A binder for this site on a bacterial GIY-YIG domain-containing protein has to satisfy two kinds of chemistry at once. A helix presents positively charged side chains beside hydrophobic ones, and the neighbouring strands and loops mix further nonpolar surface with charges and exposed backbone.

Target sequence: MENWFVYIIRCYDNSLYTGSTNNVIRRWNQHKRGEGAKYLKANMPKEMVYVEHCDSRSFACKREYEIKQFSKKKKEALIRFNNA

Starting antibody Fv: VH: QVQLVESGGGVVRPGRSLRLSCAASGFTFSSHAMNWVRQAPGKGLEWVAYIYYKTGNTYYRDSVKGRFTISRDDSKNTLYLQMNSLRTEDTAVYYCARVPYWDDDEEYDTDAMDVWGLGTTVTVSS VL: DIVMTQSPLSLSVTPGEPASISCRSSQSVRIIRGPTLLDWYLQKPGHSPQLLIYLLSNRYSGVPDRFSGSGSGTEYTLKISRVEAEDVGVYYCMQNLQFPPTFGQGTKLEIK

Computed backbone of the complex, before any changes:
Amino acid sequence: MENWFVYIIRCYDNSLYTGSTNNVIRRWNQHKRGEGAKYLKANMPKEMVYVEHCDSRSFACKREYEIKQFSKKKKEALIRFNNA
Amino acid sequence: QVQLVESGGGVVRPGRSLRLSCAASGFTFSSHAMNWVRQAPGKGLEWVAYIYYKTGNTYYRDSVKGRFTISRDDSKNTLYLQMNSLRTEDTAVYYCARVPYWDDDEEYDTDAMDVWGLGTTVTVSS
Amino acid sequence: DIVMTQSPLSLSVTPGEPASISCRSSQSVRIIRGPTLLDWYLQKPGHSPQLLIYLLSNRYSGVPDRFSGSGSGTEYTLKISRVEAEDVGVYYCMQNLQFPPTFGQGTKLEIK
Repeated sequence: MENWFVYIIRCYDNSLYTGSTNNVIRRWNQHKRGEGAKYLKANMPKEMVYVEHCDSRSFACKREYEIKQFSKKKKEALIRFNNA
Repeated sequence: QVQLVESGGGVVRPGRSLRLSCAASGFTFSSHAMNWVRQAPGKGLEWVAYIYYKTGNTYYRDSVKGRFTISRDDSKNTLYLQMNSLRTEDTAVYYCARVPYWDDDEEYDTDAMDVWGLGTTVTVSS
Repeated sequence: DIVMTQSPLSLSVTPGEPASISCRSSQSVRIIRGPTLLDWYLQKPGHSPQLLIYLLSNRYSGVPDRFSGSGSGTEYTLKISRVEAEDVGVYYCMQNLQFPPTFGQGTKLEIK
């Protein structure tokens, strides 16, 4: 079993970014330091608000793509439901 | 062996400028993110600025944005803090502080500050 | 900004006795399904701060095993199992989850 994760980051402008990683602390700090995704270089990350475990990189990539297709409203619903 | 030594502090009037330096020795300076942290007389610690080694990206506390500039010269193993438009509330001992090196395969990657300098005193007084 | 609040602000301990210092954050400093980005520093009288604990519970190199860190929710604790004279100073917690990283106001530990 591989430990892969799909995550959502809330930025200070309240936008949401979806990504995947096998190391949540490394990836969070990469984004915080401006080393990560292009979107997060322009839109400062505030908080990782959603994390979902996946059994493999392949599952994480598919789930990331699926969540990226969600509207912001649907992503917000996902965040609330999972954290409830 | 690992050492950070600050310099450039002094007594200045409000509105003036100072440039602090932090000389690093005993480690590969270019592989470490660096911070400035200050401590007003009789007060606690207050983070001031951060510079990342891979990108050169900088971050500042709100009260110094636009007035202070953190920079580094890896060829001289030196960290700098340019302080413009100084205010009485900037009076403090200023420390430089190192973040540990974490390679890409490390299980833990954190911005804890593992090595601190000796401090240099800045006094802003009328 | 995440506010870090320490208690007590001062404590006086008999040598050999345990000590406990609390730190509370205005919001969680834990990455979901990841670590808690909470550090502890000691500033001995007349000295620069030194790192004691990083990522909630990991002792930095050279820190005695009588120091331990733990936490749950938004409350974090530094424990010293047996206080020694060299432990005198001001203890600070710090979160480094977000810029700006923020310190608690400090806890002064003295020997009775």

All structures here are computed, and each binding outcome is a prediction from a modelled interface rather than a measurement. Residues are numbered sequentially along each chain. Each mutant is built on, and compared with, the baseline, meaning the best design so far.

Does heavy-chain E106S improve binding over the baseline?

Result: Yes, predicted binding improves. In this CDR-H3 position, glutamate and serine both make a backbone hydrogen bond to target N23. The side chain becomes smaller and loses its charge, but the contacts do not explain the gain. The substitution joins the baseline.

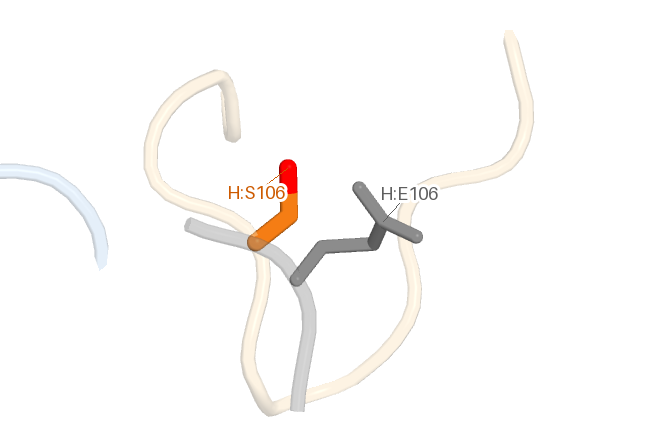
Heavy-chain E106S, with the old side chain gray and the new one orange; target residues, blue in close-ups, are too distant to appear here. Here and below, any dashes link polar atoms that lie close in one sampled model; the description keeps to bonds found in a majority of the models.

Is light-chain I32P/R33L tolerated without loss of affinity?

Result: Yes, and predicted affinity even improves. In CDR-L1, I32 lies against target V49 and V51, whereas proline meets M48 and V51. Leucine keeps the arginine's contacts with target F5 and V51 and adds E52, while light-chain L37 picks up contact with target I25. A nonpolar leucine plausibly suits this largely hydrophobic strand surface, and proline may steady the loop, though neither can be credited alone. Both are carried forward.

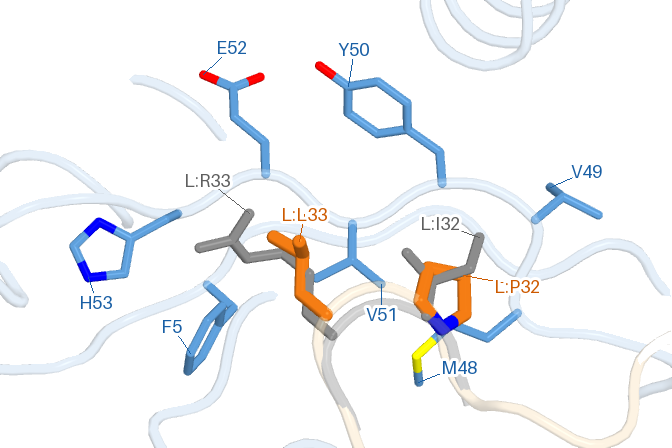
Light-chain I32P/R33L beside target F5 and the stretch from M48 to H53.

Would heavy-chain Y59L with light-chain P35S bind better or worse than the baseline?

Result: Worse; predicted binding drops. Heavy-chain Y59, in CDR-H2, hydrogen-bonds to the backbone of target K32 and R33 and rests against R33 and M44. Leucine has no hydroxyl and only grazes K32 and R33. Light-chain S35 still meets target I25, as proline does, while polar contacts around target E35 rearrange. Losing the tyrosine is a likely cause, but the substitutions are not tested separately. Neither is kept.

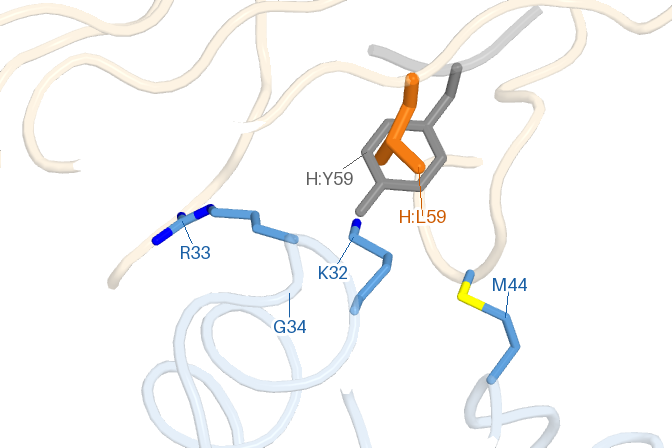
Heavy-chain Y59L with target K32, R33, G34 and M44.

Should we worry that heavy-chain D109E might harm binding?

Result: Yes, binding is predicted to become far worse. This CDR-H3 aspartate touches target R26, makes a backbone hydrogen bond to N29 and forms a salt bridge with R33. Glutamate retains all of these, so the contacts leave the loss unexplained. Its extra methylene may be hard to accommodate, and D109 stays.

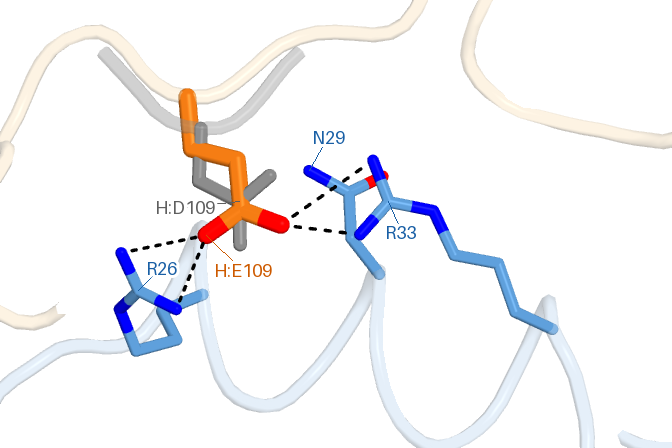
Heavy-chain D109E among target R26, N29 and R33.

What does light-chain L33I do to binding?

Result: It weakens predicted binding. Leucine spans target F5, V51 and E52, but isoleucine reaches only V51. The two are the same size, so branching nearer the backbone probably fits this surface less well. Leucine remains.

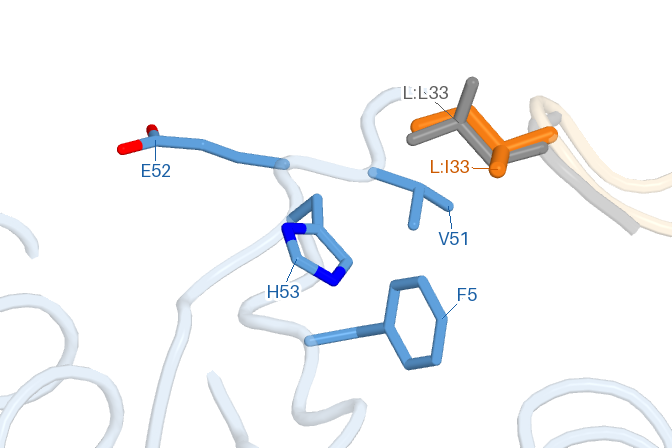
Light-chain L33I near target F5, V51, E52 and H53.

Does light-chain I31L/L37W improve on the baseline's binding?

Result: No, predicted binding declines sharply. In CDR-L1, position 31 keeps target I25 and W28 but trades V24 for M48. Position 37, which touches only target I25 as leucine, extends to W28 and N29 as tryptophan. Elsewhere, heavy-chain S106 and D109 lose contact with target N23 and R26, respectively. The bulky ring may shift how the helix sits against the antibody, although this pair alone cannot assign blame. The baseline stands.

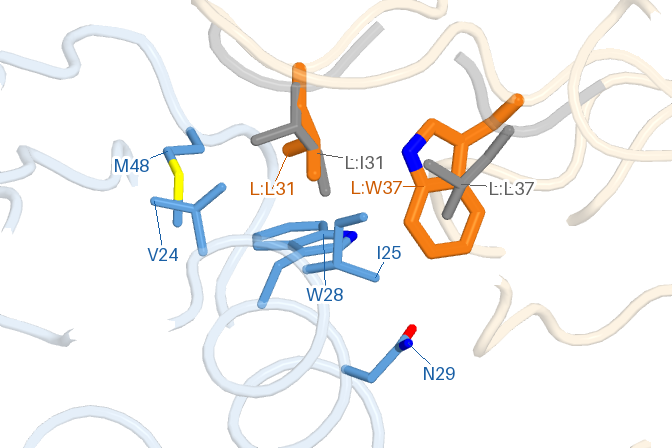
Light-chain I31L/L37W with target V24, I25, W28, N29 and M48.

Can the binder take heavy-chain Y50W without losing affinity?

Result: Yes, predicted affinity is about unchanged. Tryptophan in this CDR-H2 position still lies against target R33 but gives up the tyrosine's hydrogen bond to it. Heavy-chain Y59 also loses its hold on that arginine. An aromatic face may be enough at position 50, but with no gain, tyrosine stays.

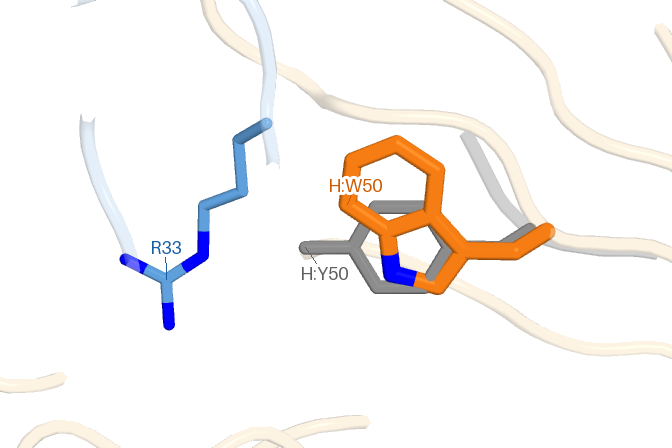
Heavy-chain Y50W next to target R33.

Does heavy-chain D105Q with light-chain L33Y bind better or worse than the baseline?

Result: Neither; computed binding is about the same. Heavy-chain position 105 only brushes target N23 and R26, as either aspartate or glutamine. The light-chain tyrosine keeps target F5 and V51 and exchanges E52 for H53. A neutral pair can conceal opposing effects, so this does not establish that each substitution is harmless. Neither is adopted.

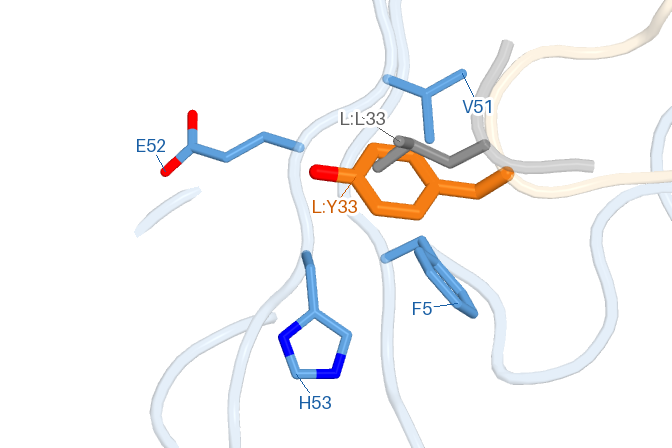
Light-chain L33Y in the double mutant, with target F5, V51, E52 and H53.

Is light-chain L33Y on its own a cause for concern?

Result: Yes, binding is expected to worsen. Tyrosine again swaps target E52 for H53, light-chain P32 loses target M48, and light-chain F99 gains target M44. The larger ring may seat CDR-L1 less well. Comparison with the previous mutant suggests that heavy-chain D105Q offsets this cost, though its faint contacts do not show how. The baseline keeps leucine.

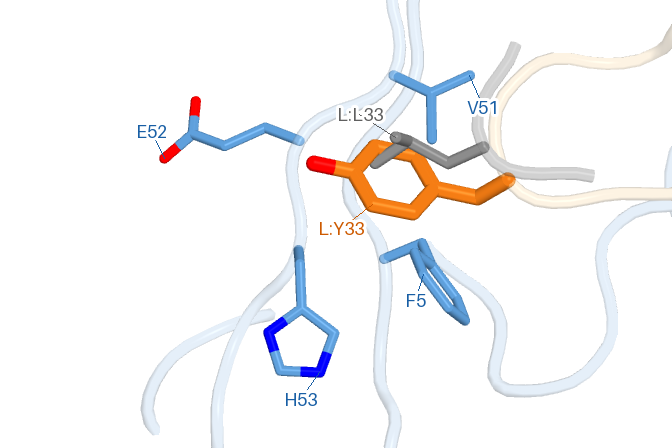
Light-chain L33Y alone, with target F5, V51, E52 and H53.

How does heavy-chain D109I affect binding?

Result: It greatly weakens modelled binding. Isoleucine preserves the contact with target R26 and the backbone hydrogen bond to N29, but cannot form the salt bridge to R33. Heavy-chain Y59 also lets go of target R33. A branched hydrophobic group seems poorly suited to lie between arginines, and a new salt bridge from heavy-chain D105 to target R26 does not rescue the mutant, which is set aside.

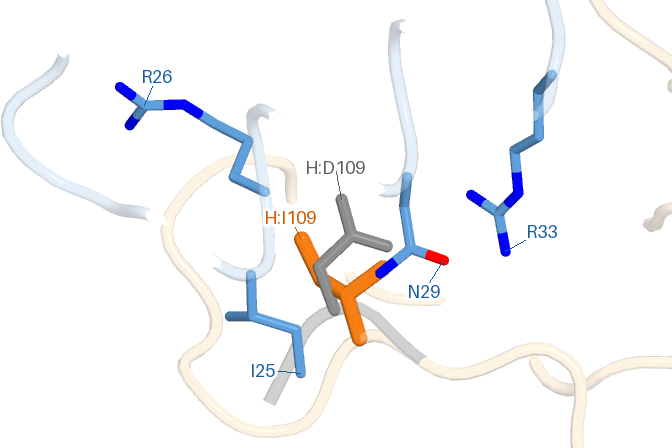
Heavy-chain D109I among target I25, R26, N29 and R33.

Compared with the baseline, does heavy-chain Y52F improve binding?

Result: No, predicted binding is on a par. Phenylalanine keeps this CDR-H2 ring against target R33 and E35 but loses the hydrogen bond to E35. Heavy-chain K54 also loses its salt bridge to E35, while heavy-chain N57 gains a bond to the backbone of target G34. The hydroxyl appears dispensable, but the baseline is unchanged.

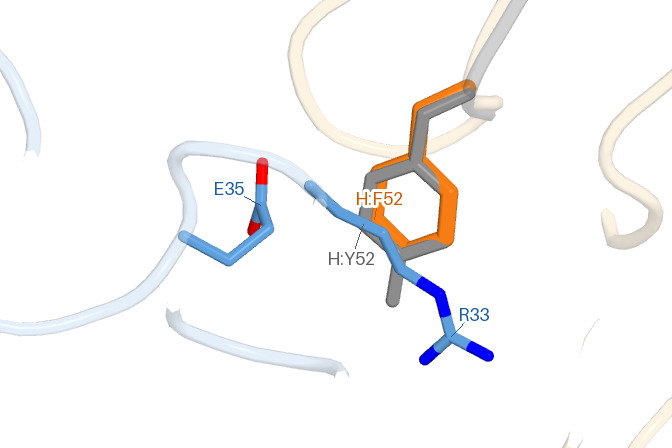
Heavy-chain Y52F beside target R33 and E35.

Is heavy-chain D104E with light-chain Q98R tolerated without loss of affinity?

Result: Yes, and computed affinity rises. Heavy-chain position 104 makes the same backbone hydrogen bond to target R26 with either acid. In CDR-L3, arginine keeps the glutamine's hydrogen bond to the backbone of target K46 and also lies against that lysine, despite their like charges. The added packing may outweigh the repulsion, but the gain belongs to the pair. Both enter the baseline.

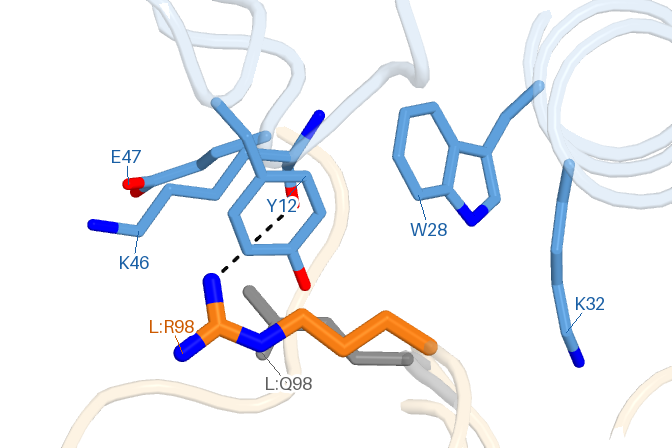
Light-chain Q98R with target Y12, W28, K32, K46 and E47.

If we order the light-chain L37Y mutant, should we expect it to hold the target more or less tightly than the baseline?

Result: Less tightly; modelled binding falls. Tyrosine replaces the leucine's contact with target I25 by a hydrogen bond to N29, and light-chain I31 loses I25 too. As in the mutant carrying tryptophan here, heavy-chain S106 and D109 lose target N23 and R26. The recurrence suggests that a large ring disturbs the fit along the helix. Leucine is retained.

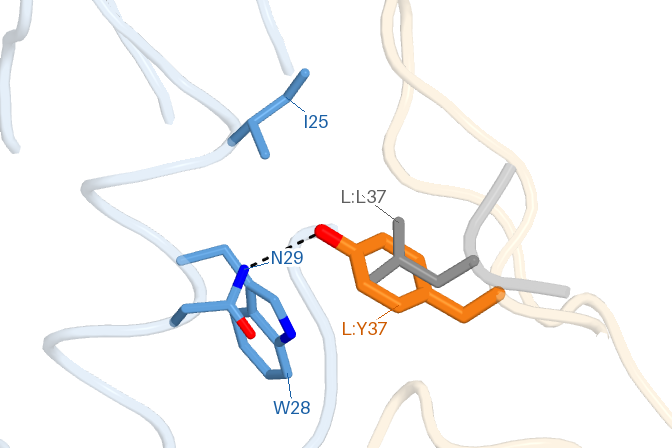
Light-chain L37Y near target I25, W28 and N29.

Should we worry about what light-chain I31L does to binding?

Result: No, it is predicted to leave binding much as it is. Leucine keeps the isoleucine's contacts with target V24, I25 and W28 and adds M48. This points to L37W as the likelier culprit in light-chain I31L/L37W, although the baseline has changed since then. I31L is not carried forward.

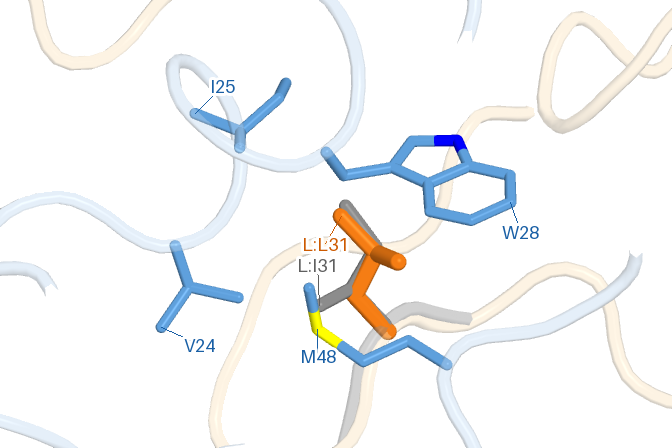
Light-chain I31L with target V24, I25, W28 and M48.

What does light-chain L97Y/R98Y do to binding?

Result: It weakens computed binding. In CDR-L3, Y97 still touches target W28 but loses the leucine's backbone hydrogen bond to it, while gaining contact with E47 and bonds to K32 and M48. Y98 lies against target K46 and E47, trading the bond to the K46 backbone for one to E47. Heavy-chain Y59 loses target M44. The original bonds may be worth more than their replacements, though the two effects cannot be separated. The pair is dropped.

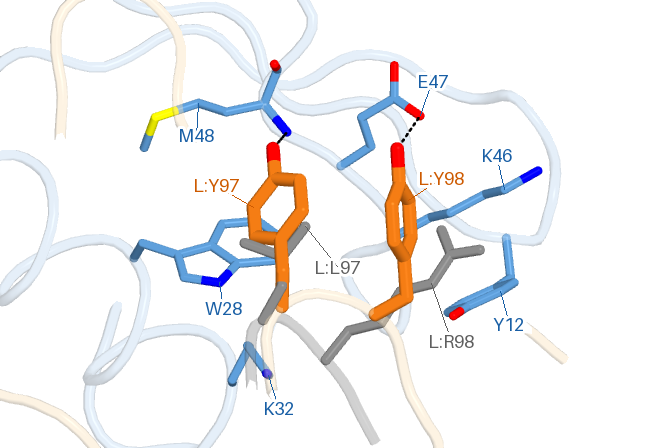
Light-chain L97Y/R98Y with target Y12, W28, K32, K46, E47 and M48.

Does heavy-chain D109S give better binding than the baseline?

Result: No, predicted binding declines. Serine keeps the contact with target R26 and the backbone hydrogen bond to N29, but loses the salt bridge to R33. Its penalty is milder than those of glutamate and isoleucine against the earlier baseline, suggesting that compactness matters here as well as charge. Aspartate offers both and stays.

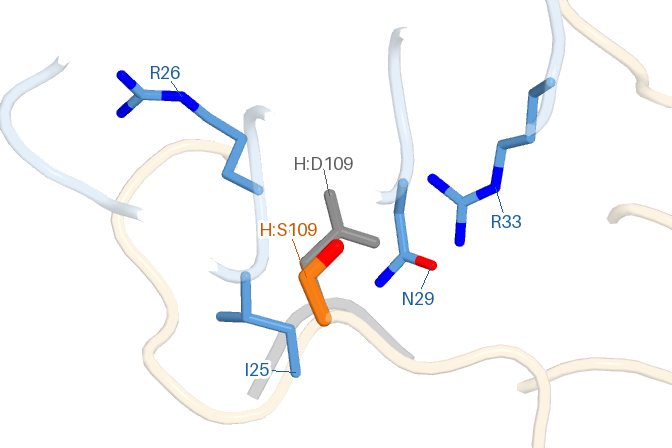
Heavy-chain D109S among target I25, R26, N29 and R33.

The best design overall carries heavy-chain D104E/E106S and light-chain I32P/R33L/Q98R. It is predicted to bind far better than the starting Fv, and its interface is modelled with confidence.

Final sequence: VH: QVQLVESGGGVVRPGRSLRLSCAASGFTFSSHAMNWVRQAPGKGLEWVAYIYYKTGNTYYRDSVKGRFTISRDDSKNTLYLQMNSLRTEDTAVYYCARVPYWDEDSEYDTDAMDVWGLGTTVTVSS VL: DIVMTQSPLSLSVTPGEPASISCRSSQSVRIPLGPTLLDWYLQKPGHSPQLLIYLLSNRYSGVPDRFSGSGSGTEYTLKISRVEAEDVGVYYCMQNLRFPPTFGQGTKLEIK

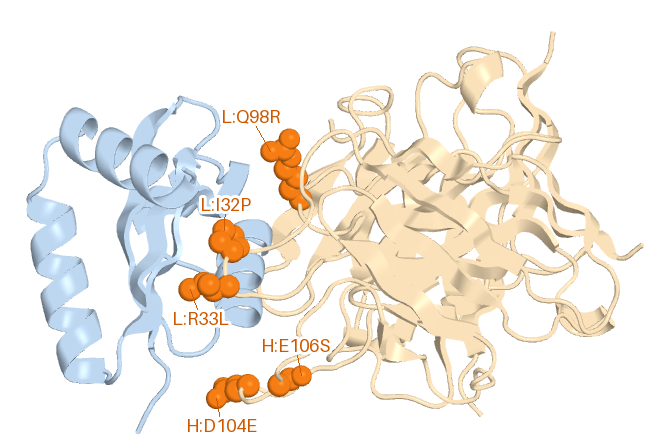
The whole final complex, with the target pale blue, the binder pale orange and the side chains that differ from the start as orange spheres.

Around the target's basic residues, the predictions favor short acids and aromatic rings. Heavy-chain D109 bridges to target R33 and outperforms a longer acid, a hydrophobe and a small neutral residue. Heavy-chain D111, which is not varied, pairs with target K32 and R33. Heavy-chain positions 50 and 52 each accept another aromatic, while Y59 seems worth keeping for its bonds to the target backbone. Serine is preferred to glutamate at heavy-chain 106.

On the hydrophobic surface, the predictions favor aliphatic side chains of a fitting shape. Light-chain 31 takes isoleucine or leucine against target V24, I25 and W28. Light-chain 33 does best as leucine, alongside P32, over target F5 and V51, and light-chain 37 as leucine against target I25. Near target W28 and K46, light-chain L97 and R98 are favored, the latter in company with heavy-chain E104. The changes to avoid are replacing heavy-chain D109, isoleucine or tyrosine at light-chain 33, large rings at light-chain 37, and paired tyrosines at light-chain 97 and 98.